# A helical minibinder against a bacterial carrier domain

The target was a carrier domain-containing protein from Gammaproteobacteria, and the sequence used may represent one domain of it. Its site was a largely helical surface on which an acidic stretch lay beside exposed nonpolar side chains.

Target sequence: MTDYQEYLDFLYSALAFQNKKQLVLSEDTALVADMGLSSLEVMEFIEKIEDHFDISIPLNILPDVNTIGDLAKKVRELNL

Starting minibinder, 72 residues: SKISKEEVQKIRREMKKSLRKIFREMEDIVMKKSEKGEGAAEKRERFDEAMNYRIDMLAEAEEFLERLAEEN

The binder's first helix ran along the target's acidic E44, E47, E50, D51 and D54. Its second helix reached from target S39, across L40 and M43, to L59 and N60. All structures and binding effects described here came from computation, and none was measured in a laboratory. Each candidate was made from the working design, the best sequence found up to that point.

## The nonpolar patch and the acidic stretch

The first candidate combined F23→L and A59→L and was predicted to bind worse. Binder F23, in the first helix, had only grazed target L40, while A59, in the second, had rested against target L59 and N60. Leucine may have crowded the space that alanine filled, but the candidate could not be placed reliably on the target, and neither swap was tested alone.

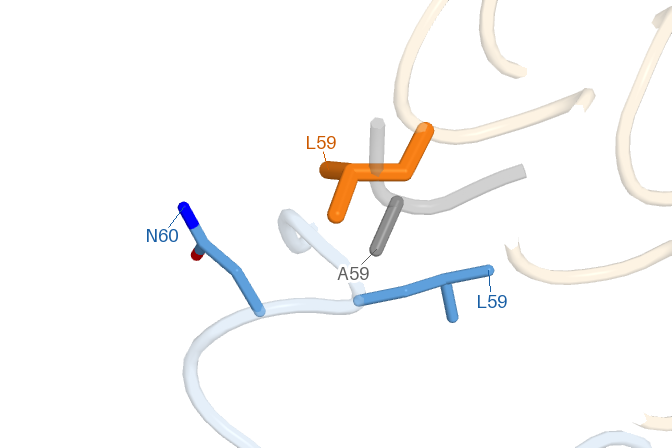
The binder's A59→L swap beside target L59 and N60, with the old side chain in gray, the new one in orange and target residues in blue. Here and below, any dashes link polar atoms that lie close in one sampled model; a bond that most other predictions lack is treated as absent in the text.

E27→K, in the first helix, was predicted to be tolerated, with no clear change. Lysine lay against target L40 as glutamate had, suggesting that this contact did not depend on charge. A few contacts shifted elsewhere along the helix, and the starting sequence remained the working design.

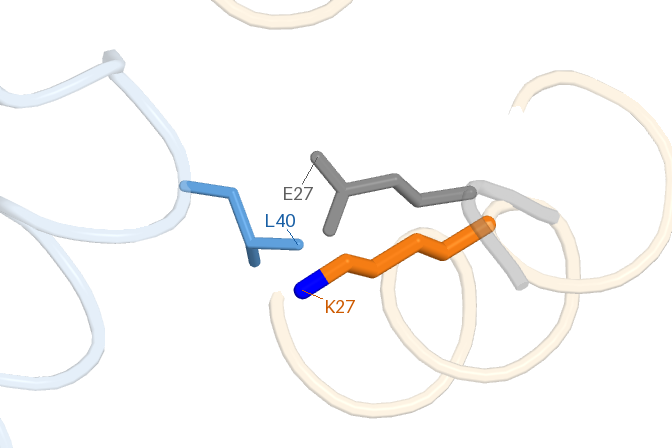
The binder's E27→K swap next to target L40.

Predicted affinity fell with R13→G and N52→S. In the first helix, binder R13 had formed salt bridges with target D51 and D54; in the second, N52 had hydrogen-bonded to target S39. No dependable bound structure emerged. Glycine removes the charge and tends to loosen a helix, and serine has less reach than asparagine, so either swap could have contributed.

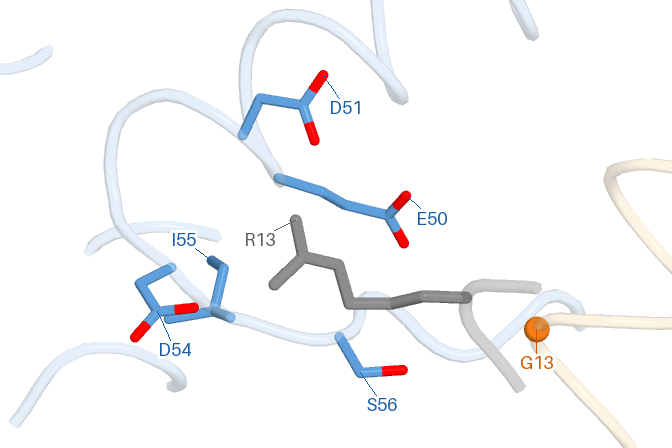
The binder's R13→G swap among target E50, D51, D54, I55 and S56.

Pairing R13→F with R20→H also brought a predicted loss. Both binder arginines had faced the acidic stretch, with R20 lying on target E44 and forming a salt bridge to E47. The new contacts were uncertain, but phenylalanine is uncharged and histidine mostly so, which probably left those acids with fewer partners.

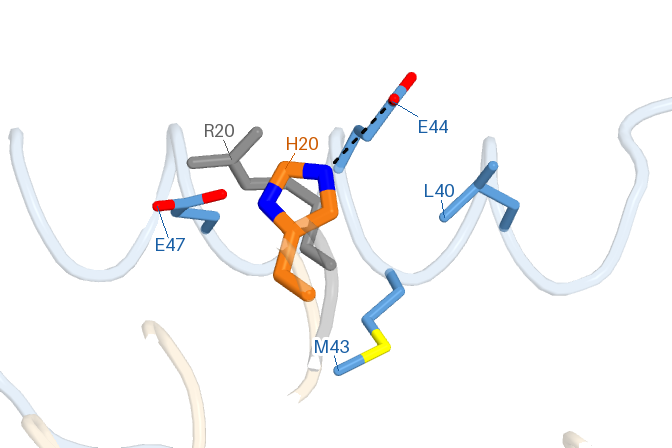
The binder's R20→H swap facing target L40, M43, E44 and E47.

## Around the target's M43

Together, K16→A, D48→S and A59→V were predicted to destabilize the complex. Binder K16 had reached from the first helix across target M43 and L59, forming a salt bridge with E50 and hydrogen bonds to S56 and the I57 backbone. In the second helix, D48 had hydrogen-bonded to target S39, and A59 had met target L59 and N60. Alanine could not replace the lysine's polar network, a plausible cause, although three swaps and an unresolved binding mode left the question open.

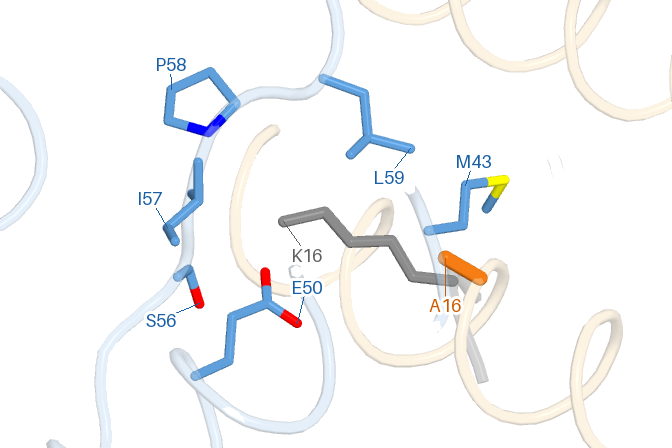
The binder's K16→A swap with target M43, E50 and S56 through L59.

The next candidate carried I55→W and A59→W in the second helix, a combination predicted to be damaging. Binder I55 had sat against target M43, one turn from the small A59. The model offered no trustworthy arrangement for the tryptophans, whose rings may have been too bulky for the helix to lie close to the target.

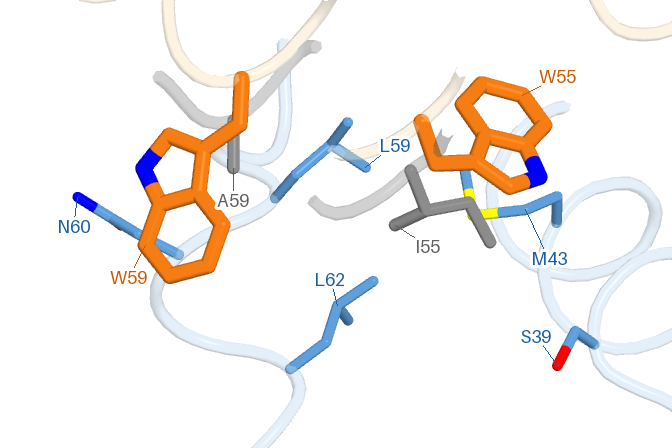
The binder's I55→W and A59→W swaps opposite target S39, M43, L59, N60 and L62.

M51→K alone was predicted to weaken binding. From the second helix, binder M51 had nestled against target S39, L40 and M43. Lysine is similarly long and flexible, but its charged tip is costly to bury. Although its position could not be established, the result suggested that this spot favored a nonpolar side chain.

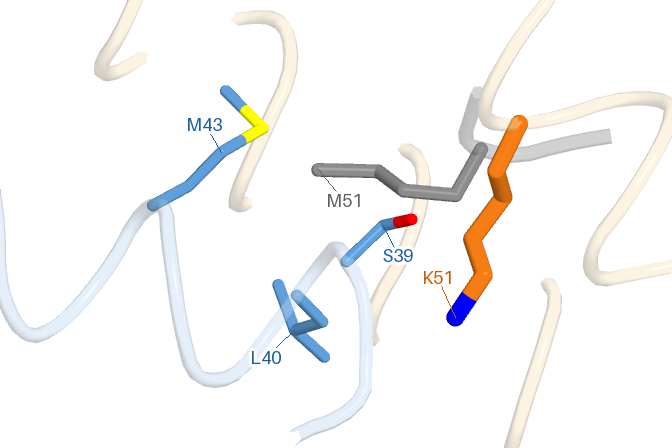
The binder's M51→K swap against target S39, L40 and M43.

Three swaps in the first helix, R20→Q, F23→Y and R24→P, produced a predicted loss. Binder R20 and R24 had formed salt bridges with target E47 and E44, respectively, and F23 had lain at the edge of target L40. The new complex was poorly defined. Proline may have disrupted the helix, adding to the effect of removing two positive charges. The working design was still the starting sequence.

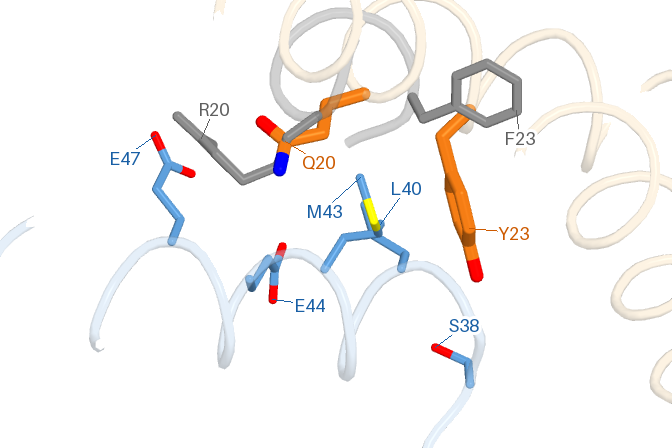
The binder's R20→Q and F23→Y swaps near target S38, L40, M43, E44 and E47.

## The rim and the target's serines

E6→R, near the beginning of the first helix, gave a large predicted gain and entered the working design. Neither side chain made a lasting contact with the target. Elsewhere, binder R13 gained a hydrogen bond to the backbone of target E50, and binder R12 lost its contact with target P58. These small shifts did not readily explain so large an effect. Exchanging a negative charge for a positive one near an acidic surface may have improved longer-range attraction.

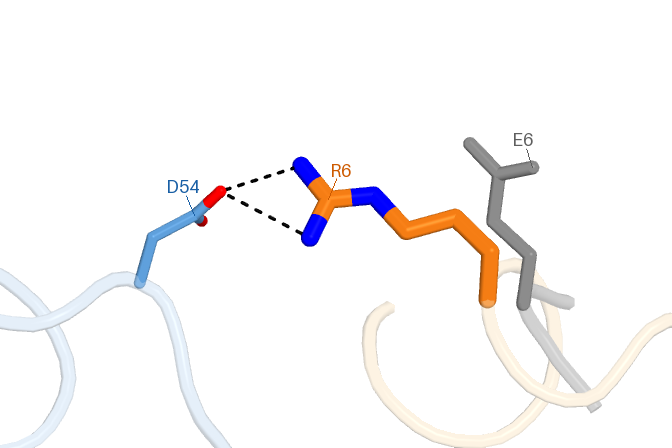
The binder's E6→R swap, shown with target D54.

Predicted affinity rose with R12→S and D48→E, and both were carried forward. Binder R12, in the first helix, had by then been leaning on target S56, which the serine scarcely reached. Binder E48 kept the aspartate's contacts with target S39, including hydrogen bonds to its side chain and backbone. The longer acid may have made those bonds more comfortably, but the contacts showed no clear cause, and neither swap could be credited alone.

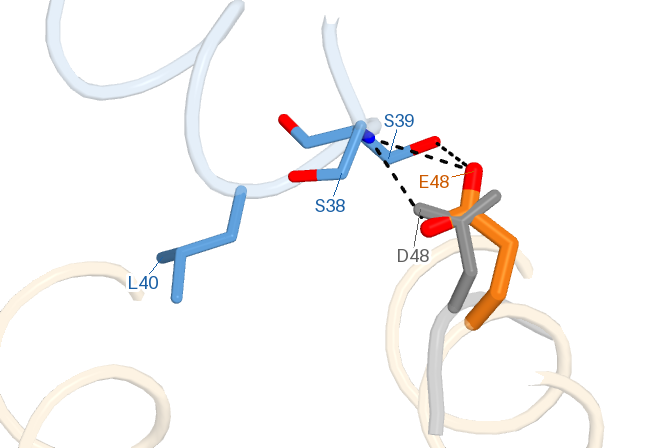
The binder's D48→E swap beside target S38, S39 and L40.

## The surfaces at the target's L59 and L40

The candidate with R20→I, N52→S and E62→K was predicted to bind far worse. Binder R20 had paired with target E47, and N52 had hydrogen-bonded to target S39. Late in the second helix, E62 had lain against target L59 and hydrogen-bonded to its backbone. Lysine cannot accept a hydrogen bond as glutamate does, which offered one explanation, but there was no reliable structure and the three effects could not be separated.

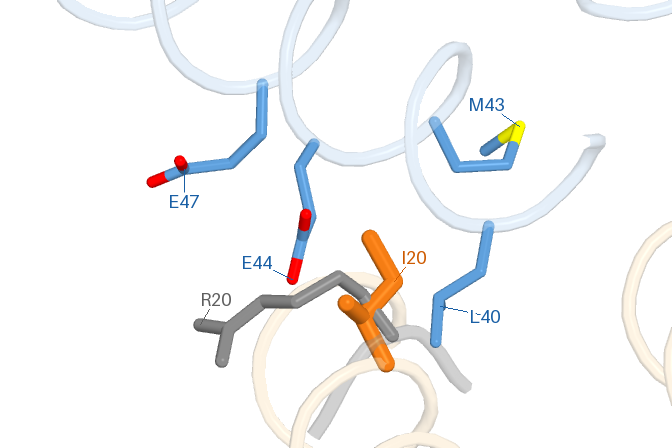
The binder's R20→I swap opposite target L40, M43, E44 and E47.

A large predicted loss followed I55→K and E62→D, both in the second helix. Binder I55 had covered target M43, and E62 had reached the backbone of target L59. Where the new side chains would sit remained unclear. Lysine may have brought charge into a nonpolar contact, while aspartate, though still acidic, may have been too short for the backbone bond.

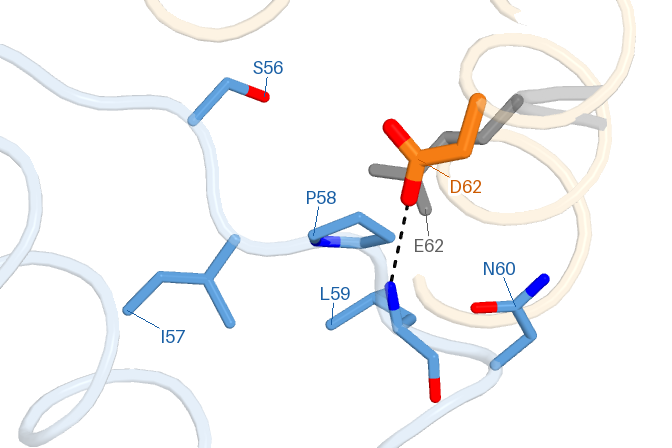
The binder's E62→D swap alongside target S56 through N60.

E27→S left predicted affinity essentially unchanged and was not retained. The smaller serine only brushed target L40, where glutamate had made fuller contact, and binder R20 gained a contact with target M43. Taken with the earlier lysine, this suggested that binder position 27 contributed little.

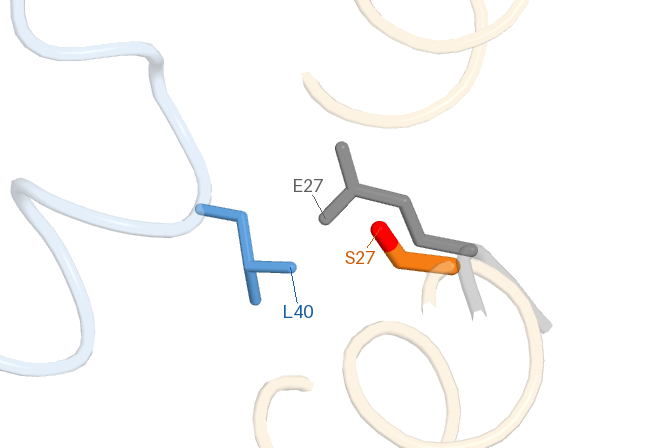
The binder's E27→S swap next to target L40.

K16→R, E48→L and E62→L were together predicted to be severely damaging. All three binder residues had hydrogen-bonded to the target's backbone: K16 at I57, E48 at S39 and E62 at L59. Leucine side chains cannot make such bonds, and arginine's broader tip may have fitted poorly where lysine had sat. No credible placement was obtained to distinguish these possibilities.

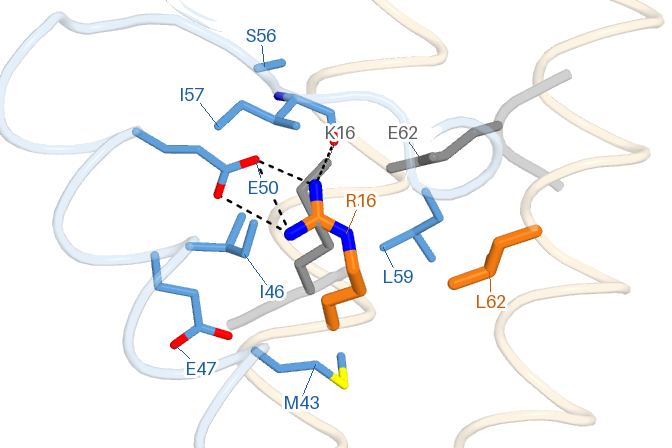
The binder's K16→R and E62→L swaps amid target residues including M43, E50, S56, I57 and L59.

## Along the binder's first helix

The combination of K2→F, R20→I and K33→E was predicted to stabilize the complex and became the working design. Binder positions 2, in the opening loop, and 33, late in the first helix, had no persistent target contact before or after. I20 gave up the arginine's salt bridge but lay against target M43, E44 and E47. Meanwhile, binder K17 took up a salt bridge with target E47, and binder F23 settled onto target L40.

Better nonpolar packing, with the acid still paired, was a plausible explanation, though the other two swaps might have contributed. R20→I had also appeared in a large predicted loss, which now seemed more likely to have come from its companions, N52→S and E62→K.

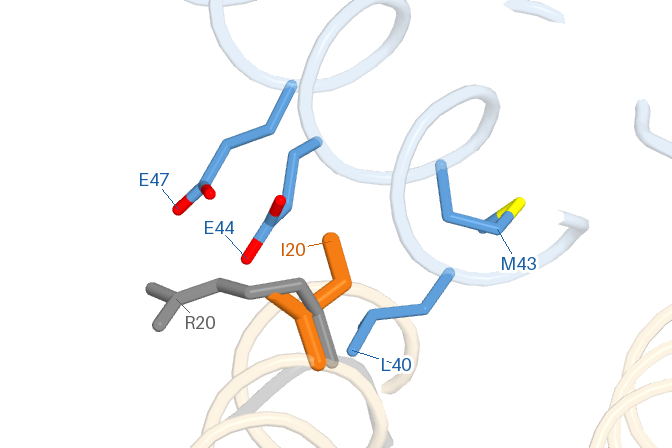
The binder's R20→I swap with target L40, M43, E44 and E47.

Q9→N and E71→P made no appreciable difference to predicted binding and were not kept. Binder N9, early in the first helix, touched target S56 as glutamine had. Position 71 made no stable target contact in either form, and at the very end of the second helix a proline probably had little structure to disturb.

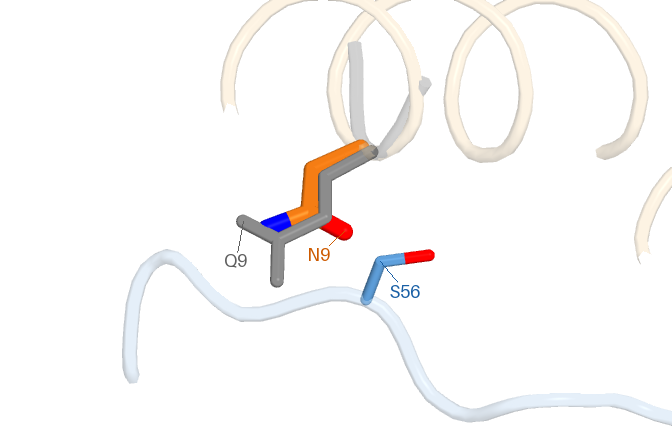
The binder's Q9→N swap beside target S56.

A candidate bearing S1→Q, K5→Q and Q9→N was predicted to be neutral, leaving the working design in place. Binder positions 1, in the loop, and 5, in the first helix, lacked regular target contacts before and after. N9 again met target S56, suggesting that either amide could serve there.

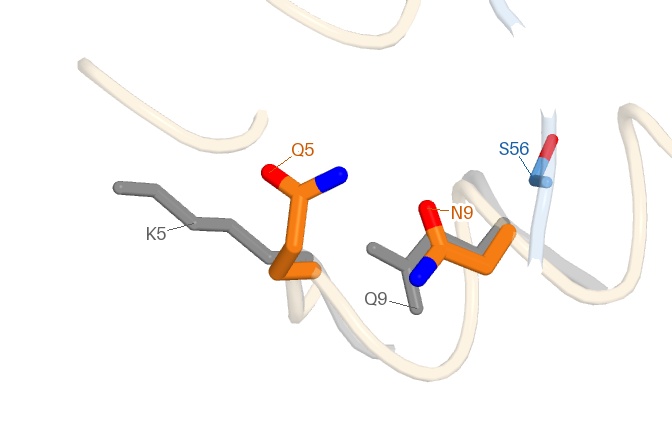
The binder's Q9→N and K5→Q swaps, shown with target S56.

## The interface as a whole

The best design carried K2→F, E6→R, R12→S, R20→I, K33→E and D48→E. It was predicted to bind far better than the starting sequence, and its interface was modelled with confidence.

Final sequence: SFISKREVQKISREMKKSLIKIFREMEDIVMKESEKGEGAAEKRERFEEAMNYRIDMLAEAEEFLERLAEEN

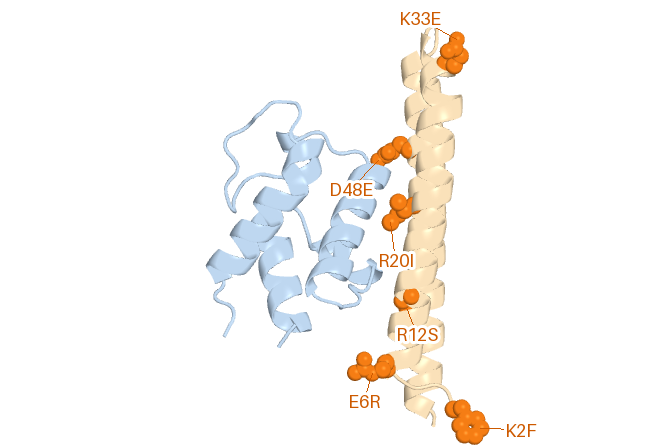
The final complex, with the target in pale blue, the binder in pale orange and side chains that differ from the start as orange spheres.

The predictions favored a binder that met the acidic stretch with positive charge. Binder R13, K16, K17 and R24 supplied the salt bridges, and arginine at position 6 was advantageous even without a lasting contact. Against target L40, M43 and L59, they favored a nonpolar face built from binder I20, F23, M51, I55, L58 and a small A59. Hydrogen bonds held the two ends: binder E48 and N52 to target S39, and binder E62 and E63 to the target's L59 backbone and N60, respectively. Binder positions 9 and 27 accepted the alternatives tried.

The clearest thing to avoid was lysine in place of binder M51. With less certainty, because the swaps came in groups, the predictions also disfavored charge or great bulk at binder position 55, larger residues at 59, proline at 24, and the replacement of R13, K16, N52 or E62.